# Shaping a minibinder for a PIN domain protein

How can a small helical protein cover a surface where oily side chains lie among charged ones? Burying hydrophobic groups is favorable, but polar groups that lose their water need new partners. This is the problem posed by our target, a PIN domain-containing protein from Candidatus Marsarchaeota group 2.

Target sequence: MLRSLITRWIFAVCWGRRELNATSVYVDSNVFIAPLLYDNPRSEAAAAVLRMIETKKVSAYTSTLTWDEVVWVVRRTLGKADSIEAGKKLLGFPNLRFIPTSEEVVRGAQGLVADWDLDPRDAIHIASALSKRVNILVSDDSDLNVPAGLRRLSTGSFIEERG

Starting 80-residue minibinder: NDEALEAFAISVEFMYEYGYSSESIGENFRESEEEFSRSKSPKYREIARIIARYYPLLMAGEFDDEEMERLFEELARAAQ

This is the structural model for those sequences.
């Protein structure tokens, strides 16, 4: 029972650490999308997270899938020309590392879909995050079902803990 | 520190469980070993030595369920 042993190990060693100071985070697509499309408190918090990455206050990962999601949404909302510029801005974003959506990541995502009732895109993001040594996922999707040991923070909560 | 050790353990367990390559898992071993070996804490320097001991087994394809259990038991003991 490999999972149950590791779960007990995590409880024995790591329980009670609810307010971790992370040096590496994983950033969901909506954090990049919100500042491009909206002027509201959520988009302001997302922009603040991006500034922390840009100024090297936190190391950040995202997925190559993030490019697809950002470009698609911008294209549908603002048109082709703006989507091309959004893609360039994302791919050139400083201090941001892209995790390839490899066959291994997809196989991990398949397991997450089966075991954790995740939508496939969410599973790819979570499998990508778990393939790196990160414990915080920054996302404003309150419905996201994350595995034990990975902690979702909204952009606002992340800024409060790190700001 | 404890956050980095937790992140290492969760990542390795996930990747091993879902059949990631030794190269992919090995990246996490190497990065964590490097980070912990620089720690001012003797505890985390010992954790680095434990990770370093298992790395050759991983890269040689000799890292199985029993080796993973043994690794995590040693890490848990050292972290207390």
């Amino acid at each position: 029972m490999l999972r149950s042993l590791i779960t007990r190990w995590i409880f024995a060693v790591c329980w009670g650490r609810r307010e971790l100071n992370a040096t590496s985070v994983y950033v969901d697509s909506n954090v990049f999308i919100a500042p491009l499309l909206y002027d509201n408190p959520r988009s302001e918090a997302a922009a603040a997270v991006l500034r922390m990455i840009e100024t090297k206050k936190v190391s950040a990962y995202t997925s190559t899938l993030t490019w697809d999601e950002v470009v698609w949404v911008v294209r549908r909302t603002l048109g082709k020309a703006d989507s091309i510029e959004a893609g360039k801005k994302l791919l050139g974003f400083p201090n941001l590392r892209f995790i390839p959506t490899s066959e291994e990541v997809v196989r991990g995502a398949q397991g997450l879909v089966a075991d954790w009732d995740l939508d496939p895109r969410d599973a790819i993001h979570i499998a990508s995050a778990l393939s790196k040594r990160v414990n915080i996922l920054v996302s404003d999707d309150s419905d996201l079902n994350v595995p034990a040991g990975l902690r979702r923070l909204s952009t606002g909560s992340f800024i409060e803990e790190r700001g | 520190n404890d956050e980095a050790l937790e992140a290492f353990a969760i990542s390795v367990e996930f990747m091993y469980e879902y059949g990631y390559s030794s190269e992919s898992i090995g990246e996490n071993f190497r990065e964590s070993e490097e980070e912990f070996s620089r720690s001012k804490s003797p505890k985390y320097r010992e954790i680095a030595r434990i990770i370093a001991r298992y790395y050759p087994l991983l890269m040689a394809g000799e890292f199985d369920d029993e080796e993973m259990e043994r690794l995590f038991e040693e890490l848990a003991r050292a972290a207390q």

All structures and binding effects here are computed, and none is measured. Each candidate mutates the parent sequence, meaning the best binder so far, and is compared with it. Residues belong to the binder unless marked as the target's.

## 1. E3M and E6M

Q: In helix 1, E3 rests on target L20 and E6 on target C14. What happens if both become methionine?

A: Predicted binding is about the same, so neither mutation is kept. M3 touches target L20 and N21, and M6 touches target F11, C14 and W15, but the wider contact brings no clear benefit.

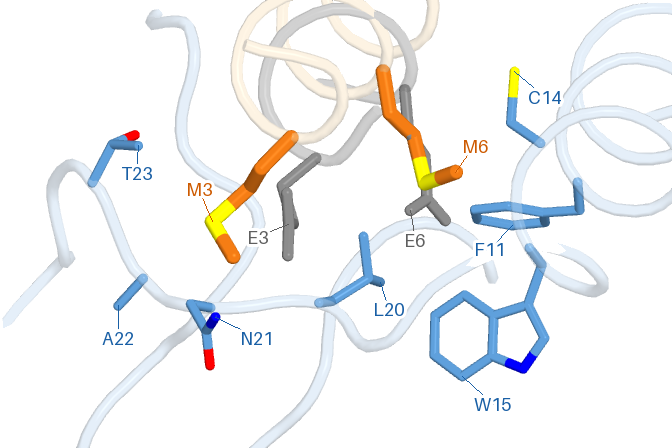
E3M and E6M, with old side chains in gray, new ones in orange, and target residues including F11, C14, W15 and L20 in blue. Throughout, dashed lines are the polar contacts of just the one model drawn; the description keeps to bonds found in a majority of the models.

## 2. E17K and Y20F

Q: E17 in helix 1 grazes target L2 and R3, while loop residue Y20 lies against target E104 and S131. How do lysine and phenylalanine fare?

A: The modelled interface improves, and this becomes the parent sequence. K17 forms a salt bridge with target D115, and F20 keeps the tyrosine's neighbors. The charge pair may help, though neither mutation is tested alone.

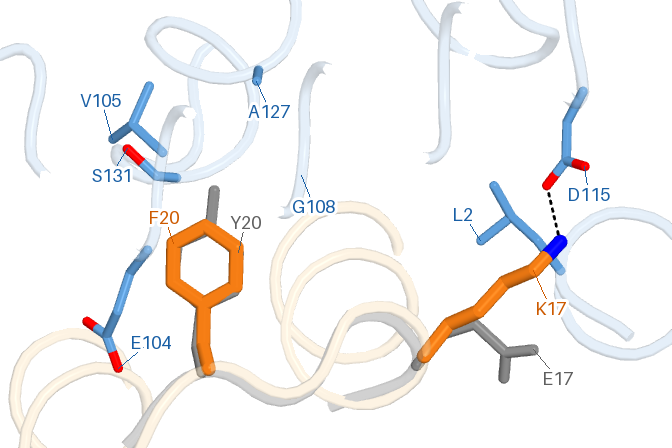
E17K and Y20F near target E104, D115 and S131.

## 3. K17R and S21P

Q: K17 pairs with target D115, and loop residue S21 hydrogen-bonds to target E104 through both backbone and side chain. What do arginine and proline do here?

A: The candidate is predicted to bind worse and is dropped. R17 trades the salt bridge for contact with target M1. P21 touches target E104 but cannot donate hydrogen bonds. Either loss could matter.

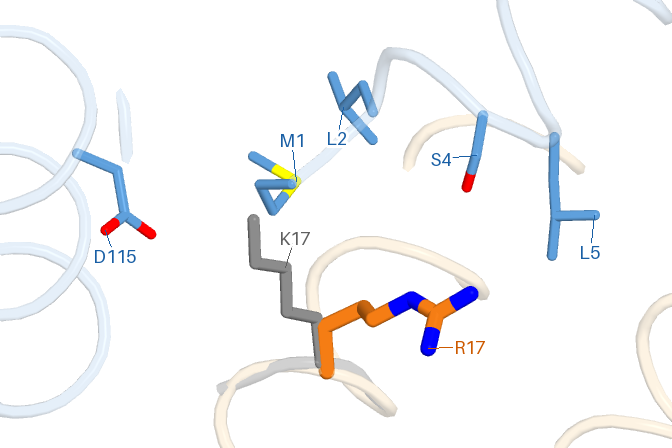
K17R with target M1, L2 and D115.

## 4. E3K and F20L

Q: E3 hydrogen-bonds to the backbone of target N21, and F20 sits against target E104 and S131. What follows from reversing the charge and replacing the ring with leucine?

A: Predicted binding is far worse, and the parent sequence stays. No reliable bound arrangement emerges, so contacts cannot show which mutation is responsible.

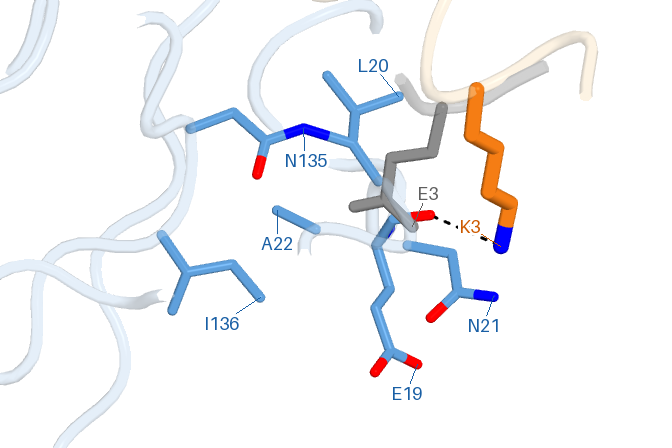
E3K beside target E19, L20 and N21.

## 5. N28V

Q: N28 in helix 2 hydrogen-bonds to the backbone of target S131 and leans on target R133. How does valine compare?

A: The modelled interface deteriorates sharply, leaving the binder's placement uncertain, and N28 is retained. Valine's side chain cannot hydrogen-bond, which suggests that a polar link matters here.

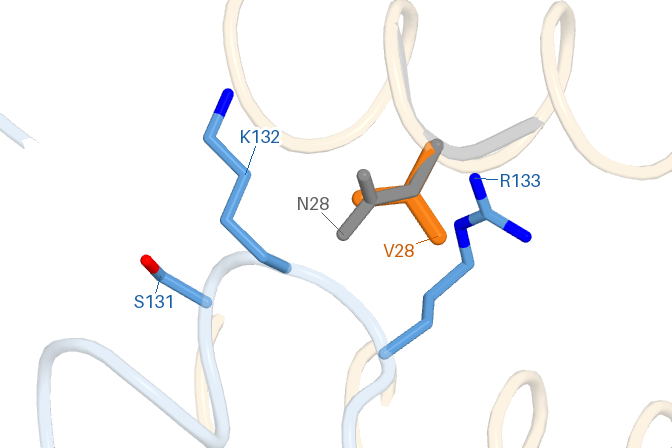
N28V laid onto the earlier design's pose, beside target S131, K132 and R133.

## 6. F14N and Y18F

Q: In helix 1, F14 contacts target G108, L112, A127 and L130. Y18 touches target G108 and G111 and hydrogen-bonds to target D115. What if they become asparagine and phenylalanine?

A: This candidate is predicted to bind better, and both mutations carry forward. The binder shifts, with N14 touching target L130 and hydrogen-bonding to the backbone of target A148. F18 lies against target G111, L112, D115, W116 and P147, while F20 takes over the patch F14 occupied. This rearrangement apparently outweighs losing the K17 salt bridge.

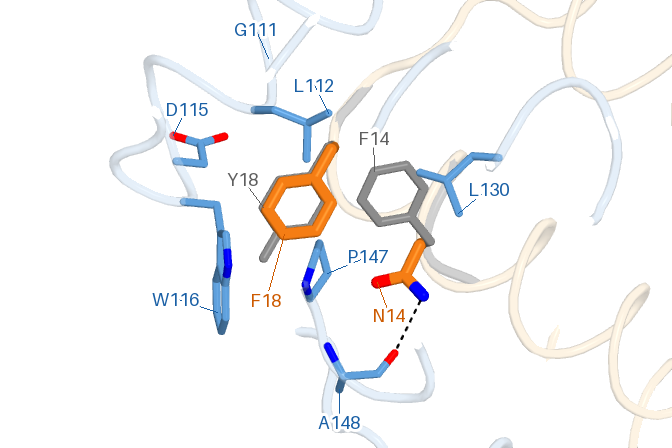
F14N and Y18F, with the old binder laid onto the new pose, near target L112, W116, L130 and A148.

## 7. A9V

Q: A9 in helix 1 only brushes target I10. What does the larger valine do?

A: Predicted binding becomes far worse, so the parent sequence is unchanged. V9 touches target W9, a contact that does not explain the decline.

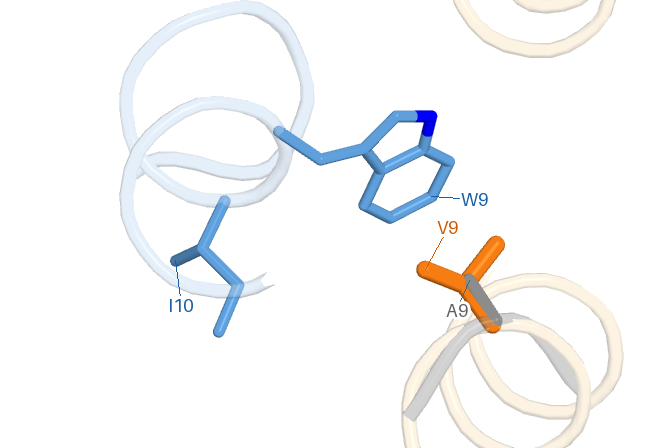
A9V beside target W9 and I10.

## 8. E13H, N14H and Y16D

Q: Along helix 1, E13 hydrogen-bonds to target T7, N14 engages target L130 and A148, and Y16 has no lasting target partner. How do two histidines and an aspartate fare?

A: The candidate is predicted to bind far worse and is discarded, with no dependable model of the complex. Histidine may fit poorly in place of N14, but three simultaneous mutations obscure the cause.

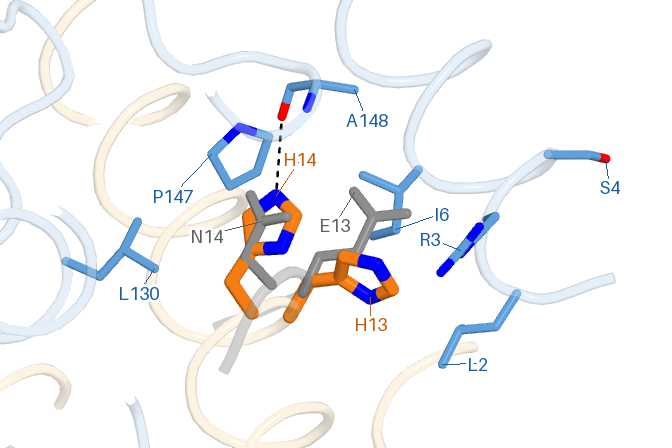
E13H and N14H near target I6, L130 and A148.

## 9. F20V, S21E and L75D

Q: F20 covers target G108, L112, A127 and L130, S21 hydrogen-bonds to target E104, and L75 in helix 4 skims target W9. What comes of a valine and two acidic residues?

A: The modelled interface deteriorates greatly, and nothing is kept. With no settled binding position, the causes are guesses: reduced hydrophobic coverage, repulsion from target E104, or a destabilized helix 4.

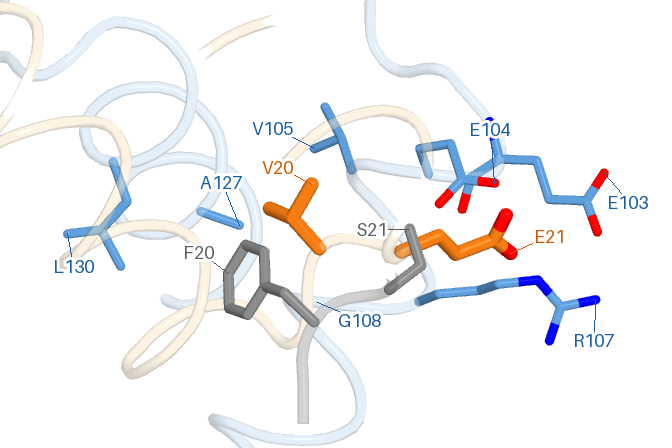
F20V and S21E laid onto the earlier design's pose, near target E104, G108, A127 and L130.

## 10. N14S and E69R

Q: N14 touches target L130 and bonds to the backbone of target A148, while E69 in helix 4 scarcely reaches target I6. What happens with serine and arginine?

A: Far worse binding is predicted, so the parent sequence stands. The binder cannot be placed reliably. Serine may be too short for the backbone bond, or the charge reversal may be harmful.

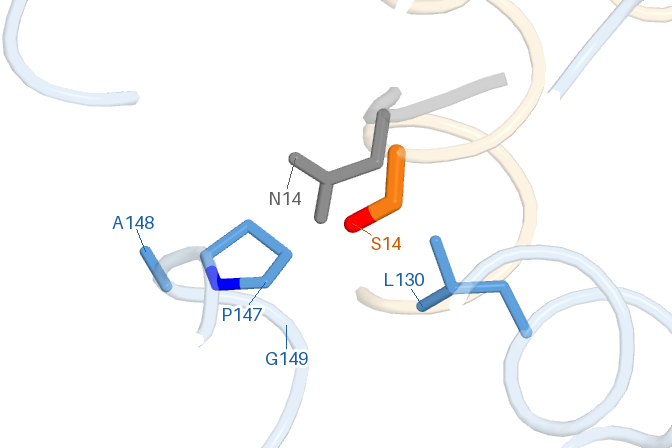
N14S beside target L130, P147, A148 and G149.

## 11. E23T and E69A

Q: E23 in helix 2 sits near the similarly charged target E104, and E69 lightly touches target I6. What is the effect of removing both negative charges?

A: This pair is predicted to bind far worse and is set aside. No trustworthy complex results, and the old contacts do not explain why.

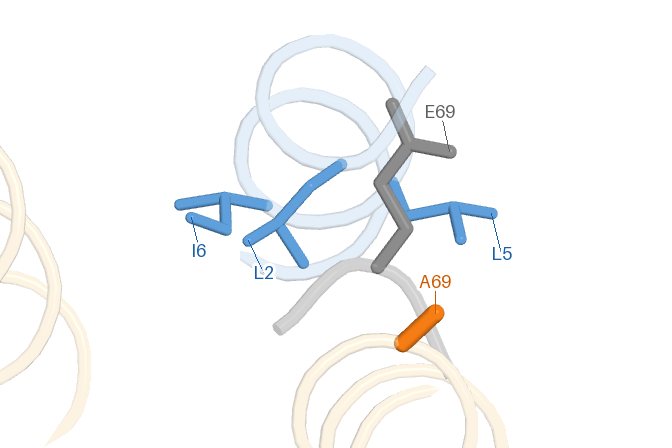
E69A near target L2, L5 and I6.

## 12. D2Q and F72V

Q: D2 in helix 1 grazes target C14 and R17, and F72 in helix 4 rests on target I6. How do glutamine and valine compare?

A: The modelled interface holds roughly steady, and the parent sequence remains. Q2 hydrogen-bonds to the backbone of target C14 and V72 touches target I10, while N28 loses a bond to the backbone of target L130. Gains and losses may cancel.

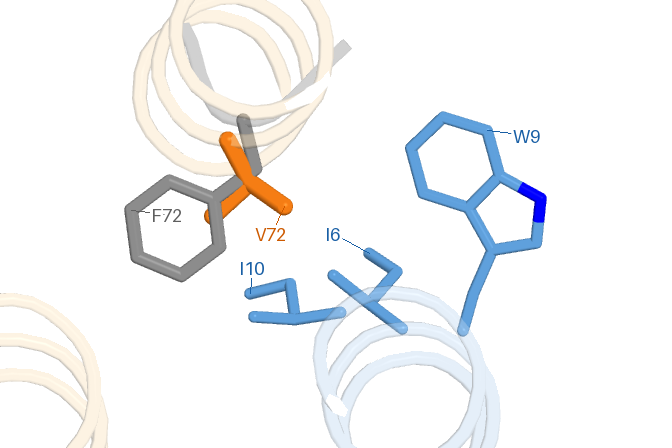
F72V with target I6, W9 and I10.

## 13. D2T, E6N and A9V

Q: In helix 1, D2 has faint contact with target C14 and R17, E6 lies on target F11, and A9 brushes target I10. What if they become threonine, asparagine and valine?

A: The modelled interface improves, giving a new parent sequence. T2 has no steady partner, but N6 hydrogen-bonds to target W9, which V9 and L75 also touch. E69 and E73 gain salt bridges with target R8. Since A9V alone fares far worse, its effect seems to depend on the accompanying mutations.

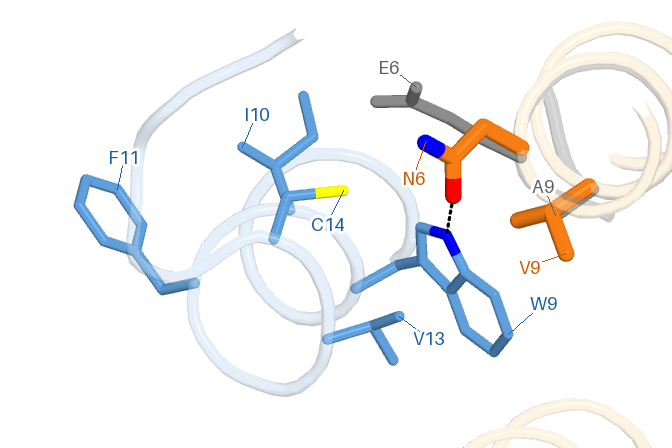
E6N and A9V near target W9, I10 and F11.

## 14. E13V

Q: E13 now lies against target L5 and I6 and hydrogen-bonds to their backbone. What does valine do there?

A: Predicted binding is better, and the mutation is kept. V13 touches the same two residues, and F72 gains contact with target R8 and W9, although E73 loses its salt bridge. A nonpolar side chain probably suits this oily patch because it avoids the cost of partly burying a charge.

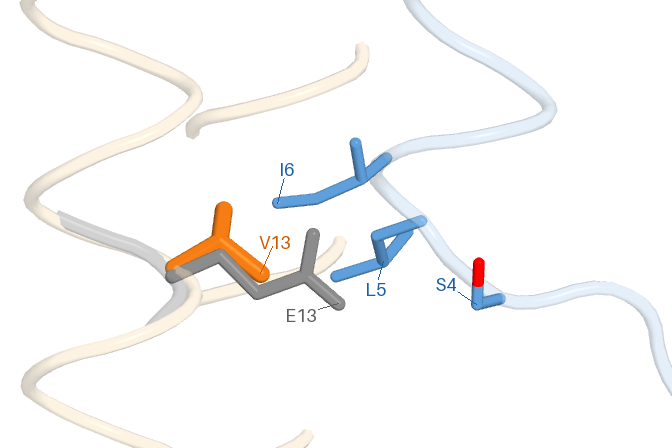
E13V beside target S4, L5 and I6.

## 15. F8L and E31R

Q: F8 in helix 1 and E31 in helix 2 both touch target R133, and E31 forms a salt bridge with it. How do leucine and arginine fare?

A: The modelled interface deteriorates, and both mutations are dropped. L8 hardly reaches target R133, N28 loses its hydrogen bond to that residue, and R31 brings positive charge near target K132 and R133. Repulsion and lost packing may both contribute.

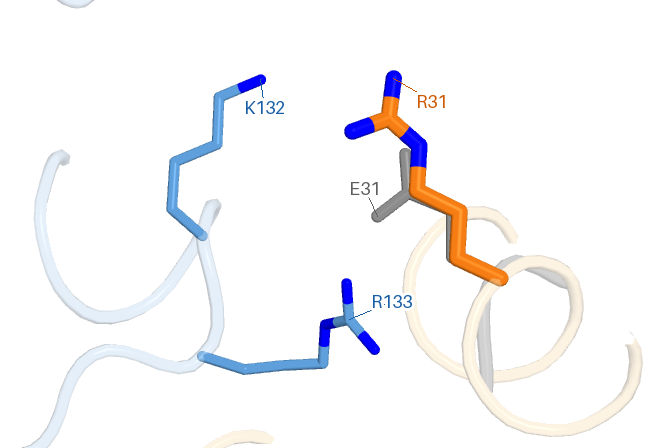
E31R beside target K132 and R133.

## What this target wants from a binder

Candidate 14 is the best overall and is predicted to bind far better than the start. It carries D2T, E6N, A9V, E13V, F14N, E17K, Y18F and Y20F.

Final sequence: NTEALNAFVISVVNMYKFGFSSESIGENFRESEEEFSRSKSPKYREIARIIARYYPLLMAGEFDDEEMERLFEELARAAQ

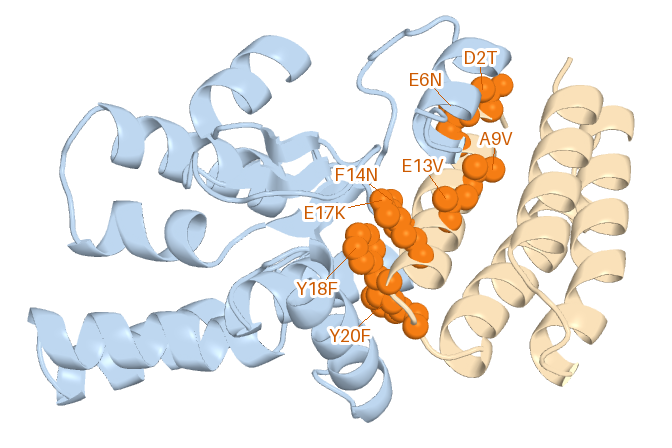
The final complex, with the target in pale blue, the binder in pale orange, and side chains that differ from the start as orange spheres.

The predictions favor hydrophobic side chains over the target's oily patches: F18 on target L112, W116 and P147, F20 on target A127 and L130, and V13 on target L5 and I6. Around target W9, they favor nonpolar packing from V9, F72 and L75 alongside a hydrogen bond from N6.

They also favor matched polar partners: asparagines at positions 14 and 28 for the target's backbone, serine at 21 for target E104, and glutamates at 31 and 69 for target R133 and R8, respectively.

The clearest mutations to avoid are N28V and an unaccompanied A9V. Shrinking F20, replacing S21, putting histidine or serine at 14, and removing the negative charge at 31 or 69 also look unfavorable, though that evidence comes only from combined mutations.